Scientist: The target is 6-carboxy-5,6,7,8-tetrahydropterin synthase from the Parcubacteria group.

Target sequence: MKAVYLTKRFHFESAHRMLNTNFSEAENDEYFGKCQNVHGHNYVLEVTVAGIIDPEKGYFVNLHDLLSDIQNKVIDKIDHQYLNDILPGCKNKPVTIEVVSRWIWNNLNKELPQYNFYKLRLWETPDNSVEIYK

Starting nanobody, numbered sequentially: QVQLQESGGGSVQAGGSLRLSCVASGSVSGIKAMDWYRQAPGKQRELVAGINNKGNIIYGDFVKGRFTISRDNAKNTVYLQMDSLKPEDTAVYYCAARVEVEAGQPERYWGHGTQVTVSS

Computed backbone of the complex, before any changes:
Amino acid sequence: MKAVYLTKRFHFESAHRMLNTNFSEAENDEYFGKCQNVHGHNYVLEVTVAGIIDPEKGYFVNLHDLLSDIQNKVIDKIDHQYLNDILPGCKNKPVTIEVVSRWIWNNLNKELPQYNFYKLRLWETPDNSVEIYK
Amino acid sequence: QVQLQESGGGSVQAGGSLRLSCVASGSVSGIKAMDWYRQAPGKQRELVAGINNKGNIIYGDFVKGRFTISRDNAKNTVYLQMDSLKPEDTAVYYCAARVEVEAGQPERYWGHGTQVTVSS
Repeated sequence: MKAVYLTKRFHFESAHRMLNTNFSEAENDEYFGKCQNVHGHNYVLEVTVAGIIDPEKGYFVNLHDLLSDIQNKVIDKIDHQYLNDILPGCKNKPVTIEVVSRWIWNNLNKELPQYNFYKLRLWETPDNSVEIYK
Repeated sequence: QVQLQESGGGSVQAGGSLRLSCVASGSVSGIKAMDWYRQAPGKQRELVAGINNKGNIIYGDFVKGRFTISRDNAKNTVYLQMDSLKPEDTAVYYCAARVEVEAGQPERYWGHGTQVTVSS
């Protein structure tokens, strides 16, 4: 009766900037530096689902459906997009890895309520990541 | 496996133009995106332009309308038209491809790069 956790990795490429139009030029320079200009990243997303194995089937989730659902309902919305234009309320605000991660988490749970999402981890660079837990 | 071969690099004076090409070969049916990156000595590799299989296009900020990414309808070749070149555009330019034979199993491939040198 213990939960099993399945983690799958996804890749997408997006552009963004970290600029707040409510800040002065000096404040944006101080807080964001060069990141206030549009730039791109190779994002790596890990999504973890939890479940109890069906003893007759030996698994708790159809892997092809899970991967296809996440790709179609979440990743395809942000791949090769300017994220400041896509994410609600972010046109004039910084789009940080934390903001992107929260949007992905909320979108996964809203669009795919049939899955028990436990965790995500989003990598903006090989050295920088954010995790969200259920 | 996918192999990527860049061409069209070289030396040009400031204000000039170059057109880069990247031809993908091998198991190309799974290509979902092809992108251009560049890396100057002592700098991090940075996105120049990218195009995915749905036709979505992104550019880095420094491009500012000077470069245009496009692809052949055959879908195995992408181009980077570089106009109004500046000395700061001097870099090695790399082609990259994201390949997904099945959903959730992406592989990323890189070309060897082509040198672009812009003299004042």

Colleague: All structures and outcomes here are computed predictions, not experimental measurements.

Scientist: The first variant changes binder Arg98 to Tyr and Gly104 to Trp, both in CDR3. What happens?

Colleague: Arg98 lies against target His11 and forms salt bridges with target Glu13 and Asp79; Gly104 has no lasting contact. The calculation strongly disfavors the pair and finds no reliable binding pose. Removing a positive charge from this acidic patch may be responsible, though the bulky tryptophan could contribute.

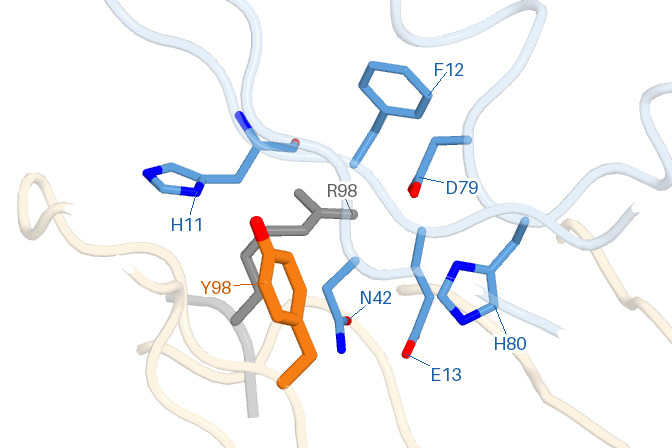
Binder Arg98 to Tyr is shown near target His11, Glu13 and Asp79, with the old side chain gray, the new orange and the target blue. In every panel, a dashed line is a polar contact in that particular model; only those that persist from model to model count as bonds in the text.

Scientist: What about Tyr59 to Glu in CDR2, with Arg108 to Leu in CDR3?

Colleague: Tyr59 grazes target Val38, while Arg108 pairs with target Glu13 and rests on target Asn42. The modelled interaction is essentially unchanged, so the starting design stays. The salt bridge disappears, but binder Ile58 gains packing against target Glu13 and Ala15, perhaps compensating.

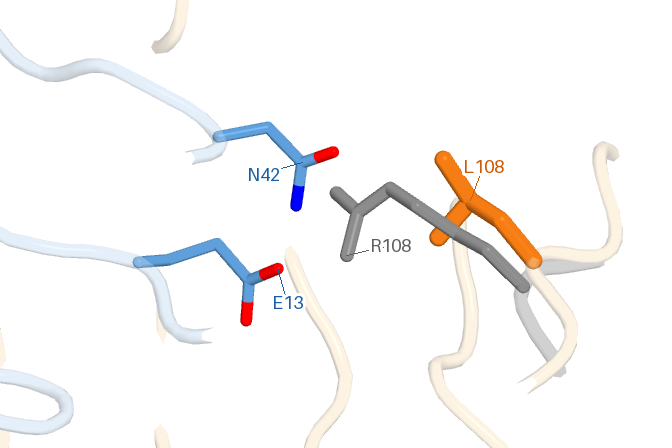
Binder Arg108 to Leu appears beside target Glu13 and Asn42.

Scientist: And Ile51 to Arg in CDR2, with Gly104 to Tyr?

Colleague: Ile51 only brushes target His80, and Gly104 has no steady partner. This variant is favored and becomes the running best. Arg51 still just brushes that histidine and Tyr104 makes no lasting contact, so the contacts leave the gain unexplained.

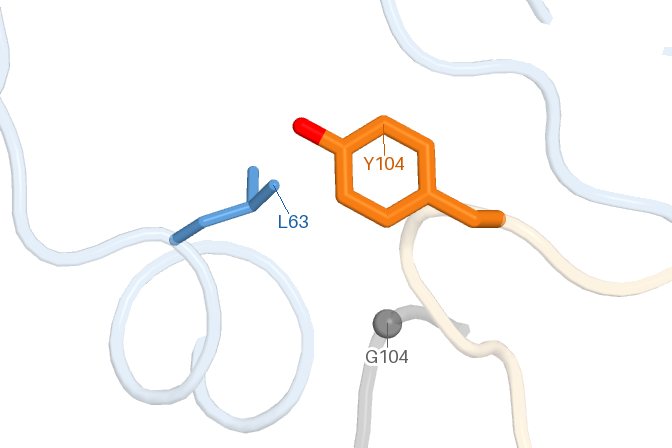
Binder Gly104 to Tyr is shown near target Leu63, with the old binder overlaid on the new pose.

Scientist: How do Val28 to Thr and Ala33 to Ser fare in CDR1?

Colleague: Val28 has no stable contact, and Ala33 grazes target His80. Together the edits are expected to hurt. Ser33 adds a faint touch on target Glu13 and Thr28 adds nothing, which offers no clear cause.

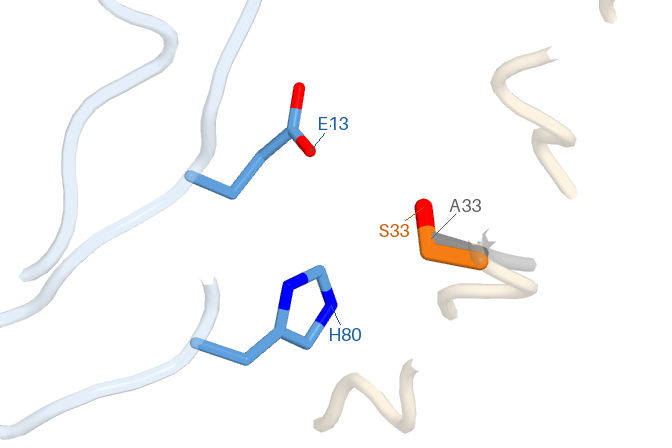
Binder Ala33 to Ser appears with target Glu13 and His80.

Scientist: What about Asn52 to Ser in CDR2, with Glu102 to Arg in CDR3?

Colleague: Asn52 hydrogen-bonds to target Asp79, including its backbone, and leans on target His80. Glu102 skims target Lys8 and Leu67. By the model, binding becomes far less likely, and no dependable pose emerges. Serine may be too short for those bonds, and arginine may repel the lysine.

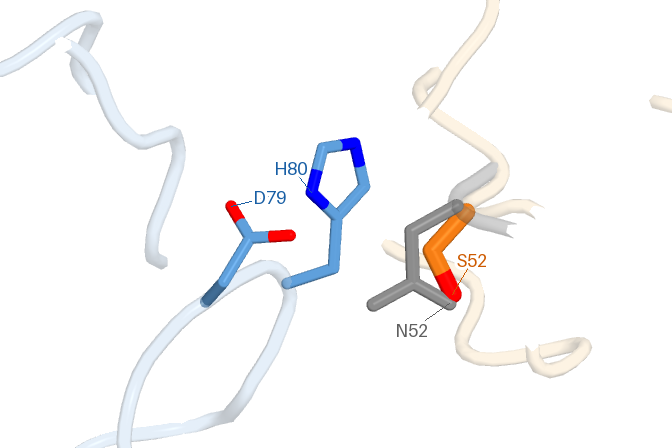
Binder Asn52 to Ser is overlaid on the earlier pose beside target Asp79 and His80.

Scientist: Suppose Ala33 to Ser comes with Pro106 to His in CDR3?

Colleague: Ala33 lightly touches target His80, and Pro106 has no steady partner. The modelled interaction gets stronger, and both edits are kept. Ser33 again grazes target Glu13, His106 packs against target His11, and binder Tyr104 now settles onto target Ser68 and Gln71. Replacing the rigid proline may let the loop reposition, though neither edit is tested alone.

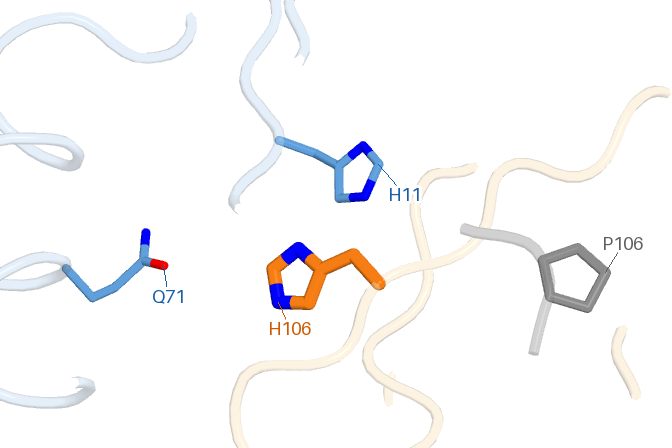
Binder Pro106 to His is shown near target His11 and Gln71, with the old binder overlaid on the new pose.

Scientist: What do Tyr104 to Arg and Arg108 to Asn do?

Colleague: Tyr104 covers Leu67, Ser68 and Gln71 on a target helix, while Arg108 engages target Glu13 and Asn42. The pair is heavily disfavored, and the binder cannot be placed with confidence. Giving up aromatic packing and a salt bridge together is plausibly too costly.

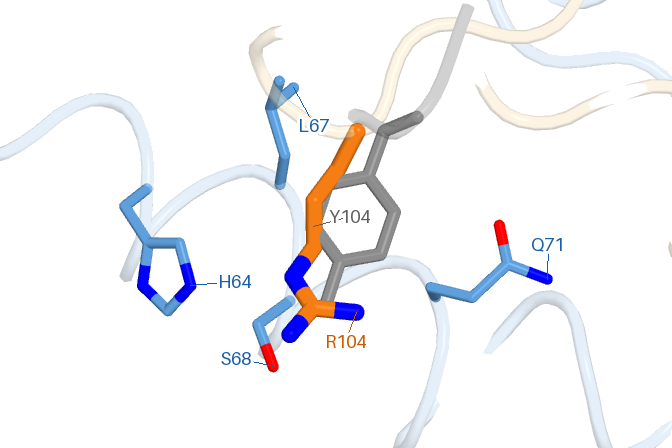
Binder Tyr104 to Arg faces target His64, Leu67, Ser68 and Gln71.

Scientist: And His106 to Phe with Arg108 to Pro?

Colleague: His106 rests on target His11, and Arg108 on target Glu13 and Asn42. The modelled interaction gets much weaker. Phe106 sits against target Gln71 instead, Pro108 loses contact, and binder Tyr37 loses its hydrogen bond to target Asn42. Proline may distort the loop.

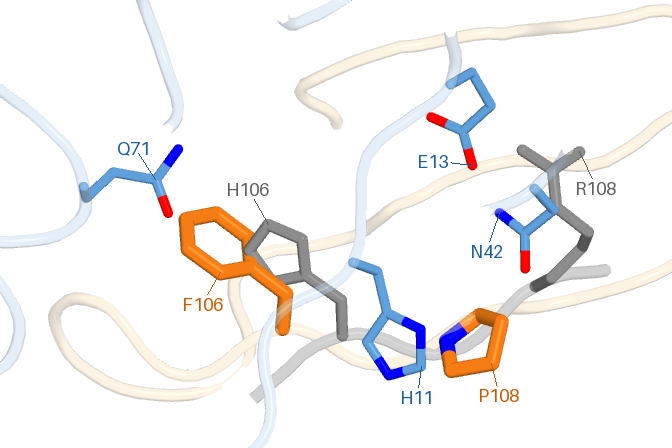
Binder His106 to Phe and Arg108 to Pro appear with target His11, Glu13, Asn42 and Gln71.

Scientist: What if His106 to Phe accompanies Arg51 to Ile?

Colleague: His106 contacts target His11, and Arg51 skims target His80. This is expected to hurt badly. Phe106 again trades target His11 for Gln71, suggesting that the histidine contact matters, although reverting position 51 could also cost something.

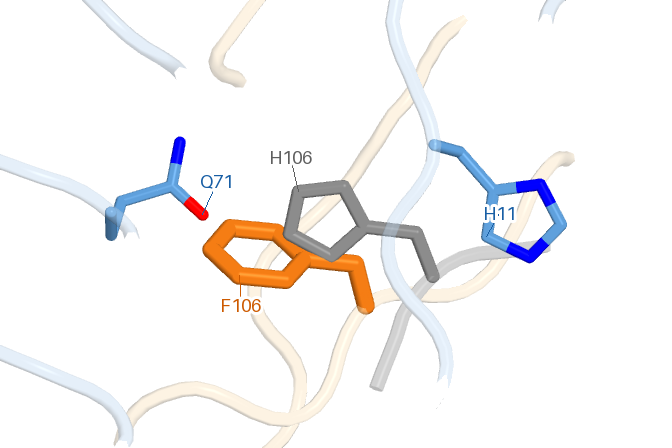
Binder His106 to Phe is drawn with target His11 and Gln71.

Scientist: How about Tyr104 to Thr with His106 to Tyr?

Colleague: The old residues lie on the target helix and target His11, respectively. The calculation strongly disfavors the change. Thr104 retains only target Leu67, and Tyr106 merely brushes target Gln71. Threonine seems too small to span the helix, and tyrosine seems a poor substitute for the compact histidine.

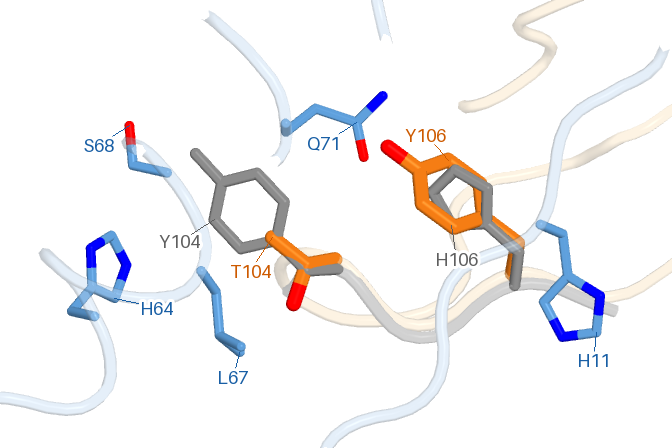
Binder Tyr104 to Thr and His106 to Tyr appear near target His11, Leu67, Ser68 and Gln71.

Scientist: And Ile58 to Phe in CDR2, with Tyr104 to Phe?

Colleague: Ile58 nestles among target Ser14, Ala15, His80 and Gln81; Tyr104 spans the helix. The variant is less likely to bind, by the model. Phe58 gains target Glu13 but loses Ser14 and Gln81. Phe104 exchanges target Gln71 for His64 and adds a backbone hydrogen bond to target Lys8. Either a poorer fit at 58 or the missing hydroxyl at 104 could be the cause.

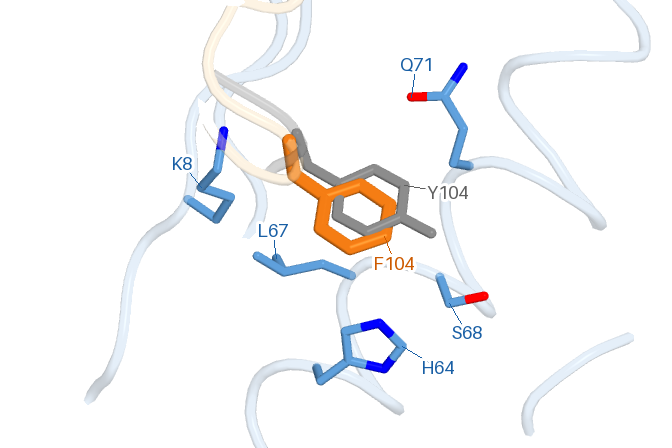
Binder Tyr104 to Phe is shown with target Lys8, His64, Leu67, Ser68 and Gln71.

Scientist: What comes of Asp35 to Gln in CDR1, with Tyr104 to Ser?

Colleague: Asp35 hydrogen-bonds to target His80 but sits near the like-charged target Glu13, and Tyr104 covers the helix. Predicted binding weakens sharply. Gln35 keeps the hydrogen bond, while Ser104 holds only target Leu67. Lost packing probably outweighs any relief from charge repulsion.

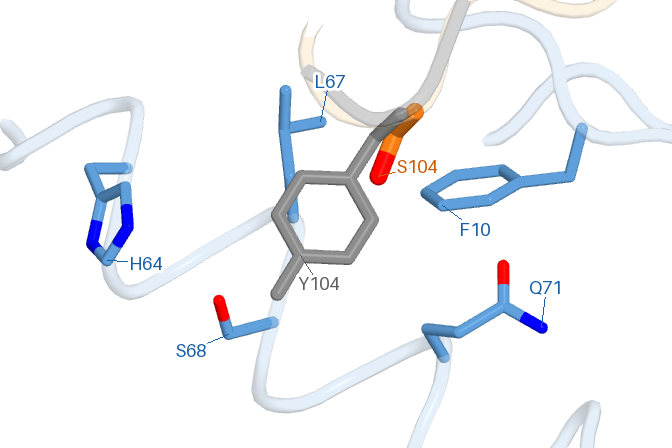
Binder Tyr104 to Ser faces target Leu67, Ser68 and Gln71.

Scientist: What about Ile57 to Asn in CDR2, with Arg108 to Thr?

Colleague: Ile57 grazes target His80, and Arg108 meets target Glu13 and Asn42. The model makes binding much less likely. Thr108 has no steady contact, and binder Tyr104 slips from target Gln71 toward His64. CDR3 may have shifted, though Asn57 could share the blame.

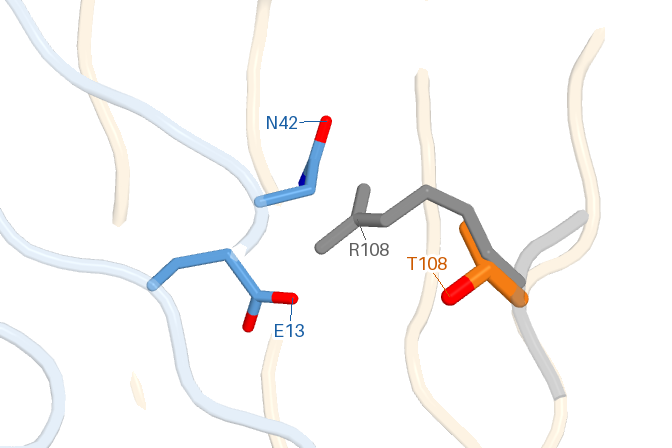
Binder Arg108 to Thr appears beside target Glu13 and Asn42.

Scientist: And Asn52 to Val with Tyr59 to Asp?

Colleague: Asn52 bonds to target Asp79 and rests on target His80; Tyr59 skims target Val38. The pair is strongly disfavored, leaving no trustworthy pose. Valine's side chain cannot hydrogen-bond, which may explain the loss, though the added negative charge could matter too.

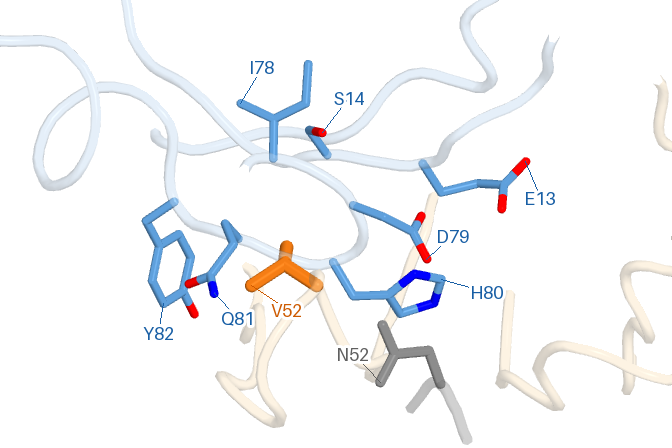
Binder Asn52 to Val is overlaid on the earlier pose near target Asp79, His80 and Gln81.

Scientist: How do Tyr59 to Met and Arg108 to Leu fare?

Colleague: Tyr59 brushes target Val38, and Arg108 pairs with target Glu13 while touching target Asn42. The edits are expected to help and join the running best. Both new side chains touch only lightly, and binder Arg98 loses its bridge to target Asp79. However, binder Asp35 gains packing on target His80, as does binder Ile58 on target Glu13. A closer fit nearby may outweigh the lost salt bridges.

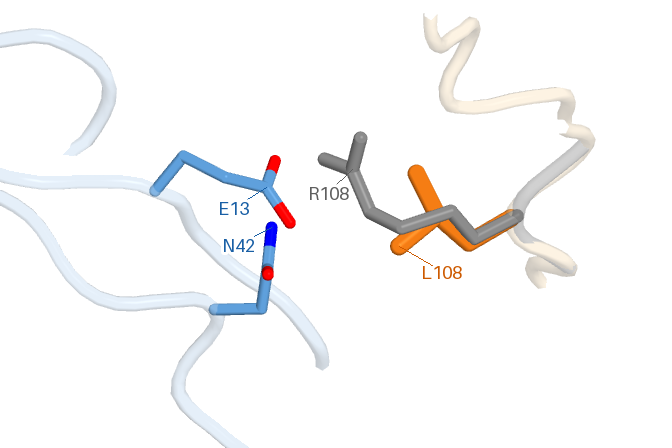
Binder Arg108 to Leu is drawn with target Glu13 and Asn42.

Scientist: What about Asp35 to His with Tyr104 to Ser?

Colleague: Asp35 bonds to target His80, and Tyr104 covers the helix, now hydrogen-bonding to target Ser68. The modelled interaction gets far weaker. His35 bonds to target Glu13 and His80, yet Ser104 reaches only target Leu67, again suggesting that the ring is hard to replace.

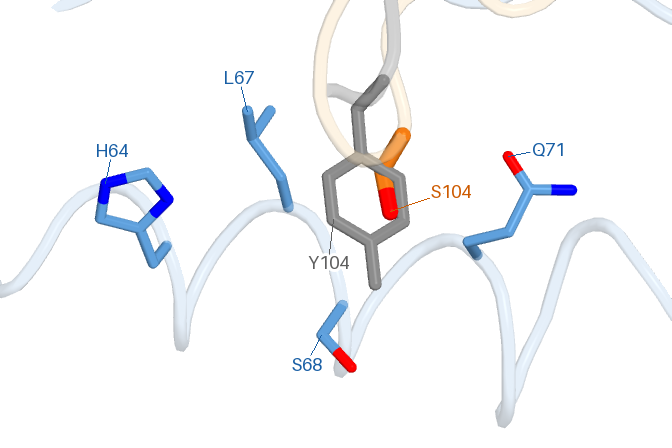
Binder Tyr104 to Ser appears against target His64, Leu67, Ser68 and Gln71.

Scientist: And Arg51 to Leu with Lys54 to Arg, both in CDR2?

Colleague: Arg51 grazes target His80, and Lys54 forms a salt bridge with target Asp76. The calculation disfavors this by a wide margin. Arg54 preserves the bridge, and although binder Asp35 loses packing on target His80, the contacts explain little. Both variants that remove Arg51 fare badly, hinting at an indirect role.

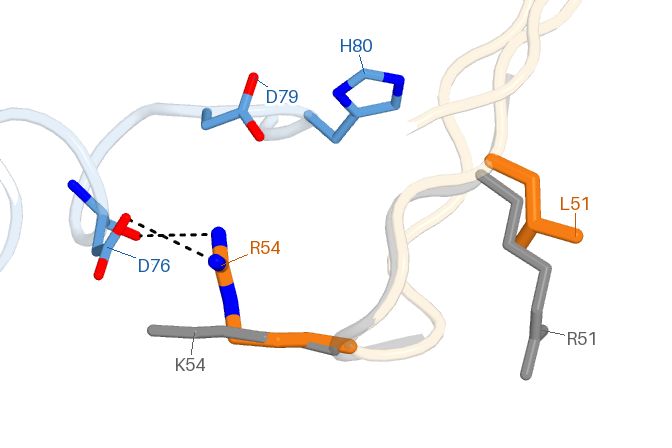
Binder Lys54 to Arg and Arg51 to Leu are shown with target Asp76, Asp79 and His80.

Scientist: Which design is best overall?

Colleague: The one carrying Ala33 to Ser, Ile51 to Arg, Tyr59 to Met, Gly104 to Tyr, Pro106 to His and Arg108 to Leu. The calculation favors it far above the start and places it confidently.

Final sequence: QVQLQESGGGSVQAGGSLRLSCVASGSVSGIKSMDWYRQAPGKQRELVAGRNNKGNIIMGDFVKGRFTISRDNAKNTVYLQMDSLKPEDTAVYYCAARVEVEAYQHELYWGHGTQVTVSS

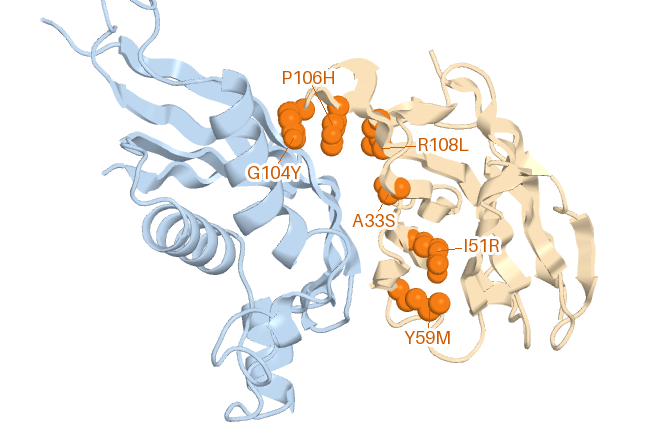
The final complex shows the target in pale blue and the binder in pale orange, with changed side chains as orange spheres.

Scientist: What does this target want from a binder?

Colleague: The predictions favor a polar network around target Asp79 and His80, supplied by binder Asp35, Asn52 and Asn56, with the branched, hydrophobic Ile58 alongside. They favor positive binder residues facing acids: Lys54 at target Asp76, and Arg98 at target Glu13. In the binder framework, Tyr37 bonds to target Asn42, and Asp61 pairs backbones with target Val38.

In CDR3, they favor tyrosine at 104 across the target helix and histidine at 106 against target His11. Binder position 108 needs no salt bridge, since leucine serves, although variants with Pro, Thr or Asn there fare poorly.

The predictions argue against small residues at 104, larger rings at 106, and replacing binder Arg51, Asn52 or Arg98. Because every variant pairs two edits, these single-position preferences remain inferences.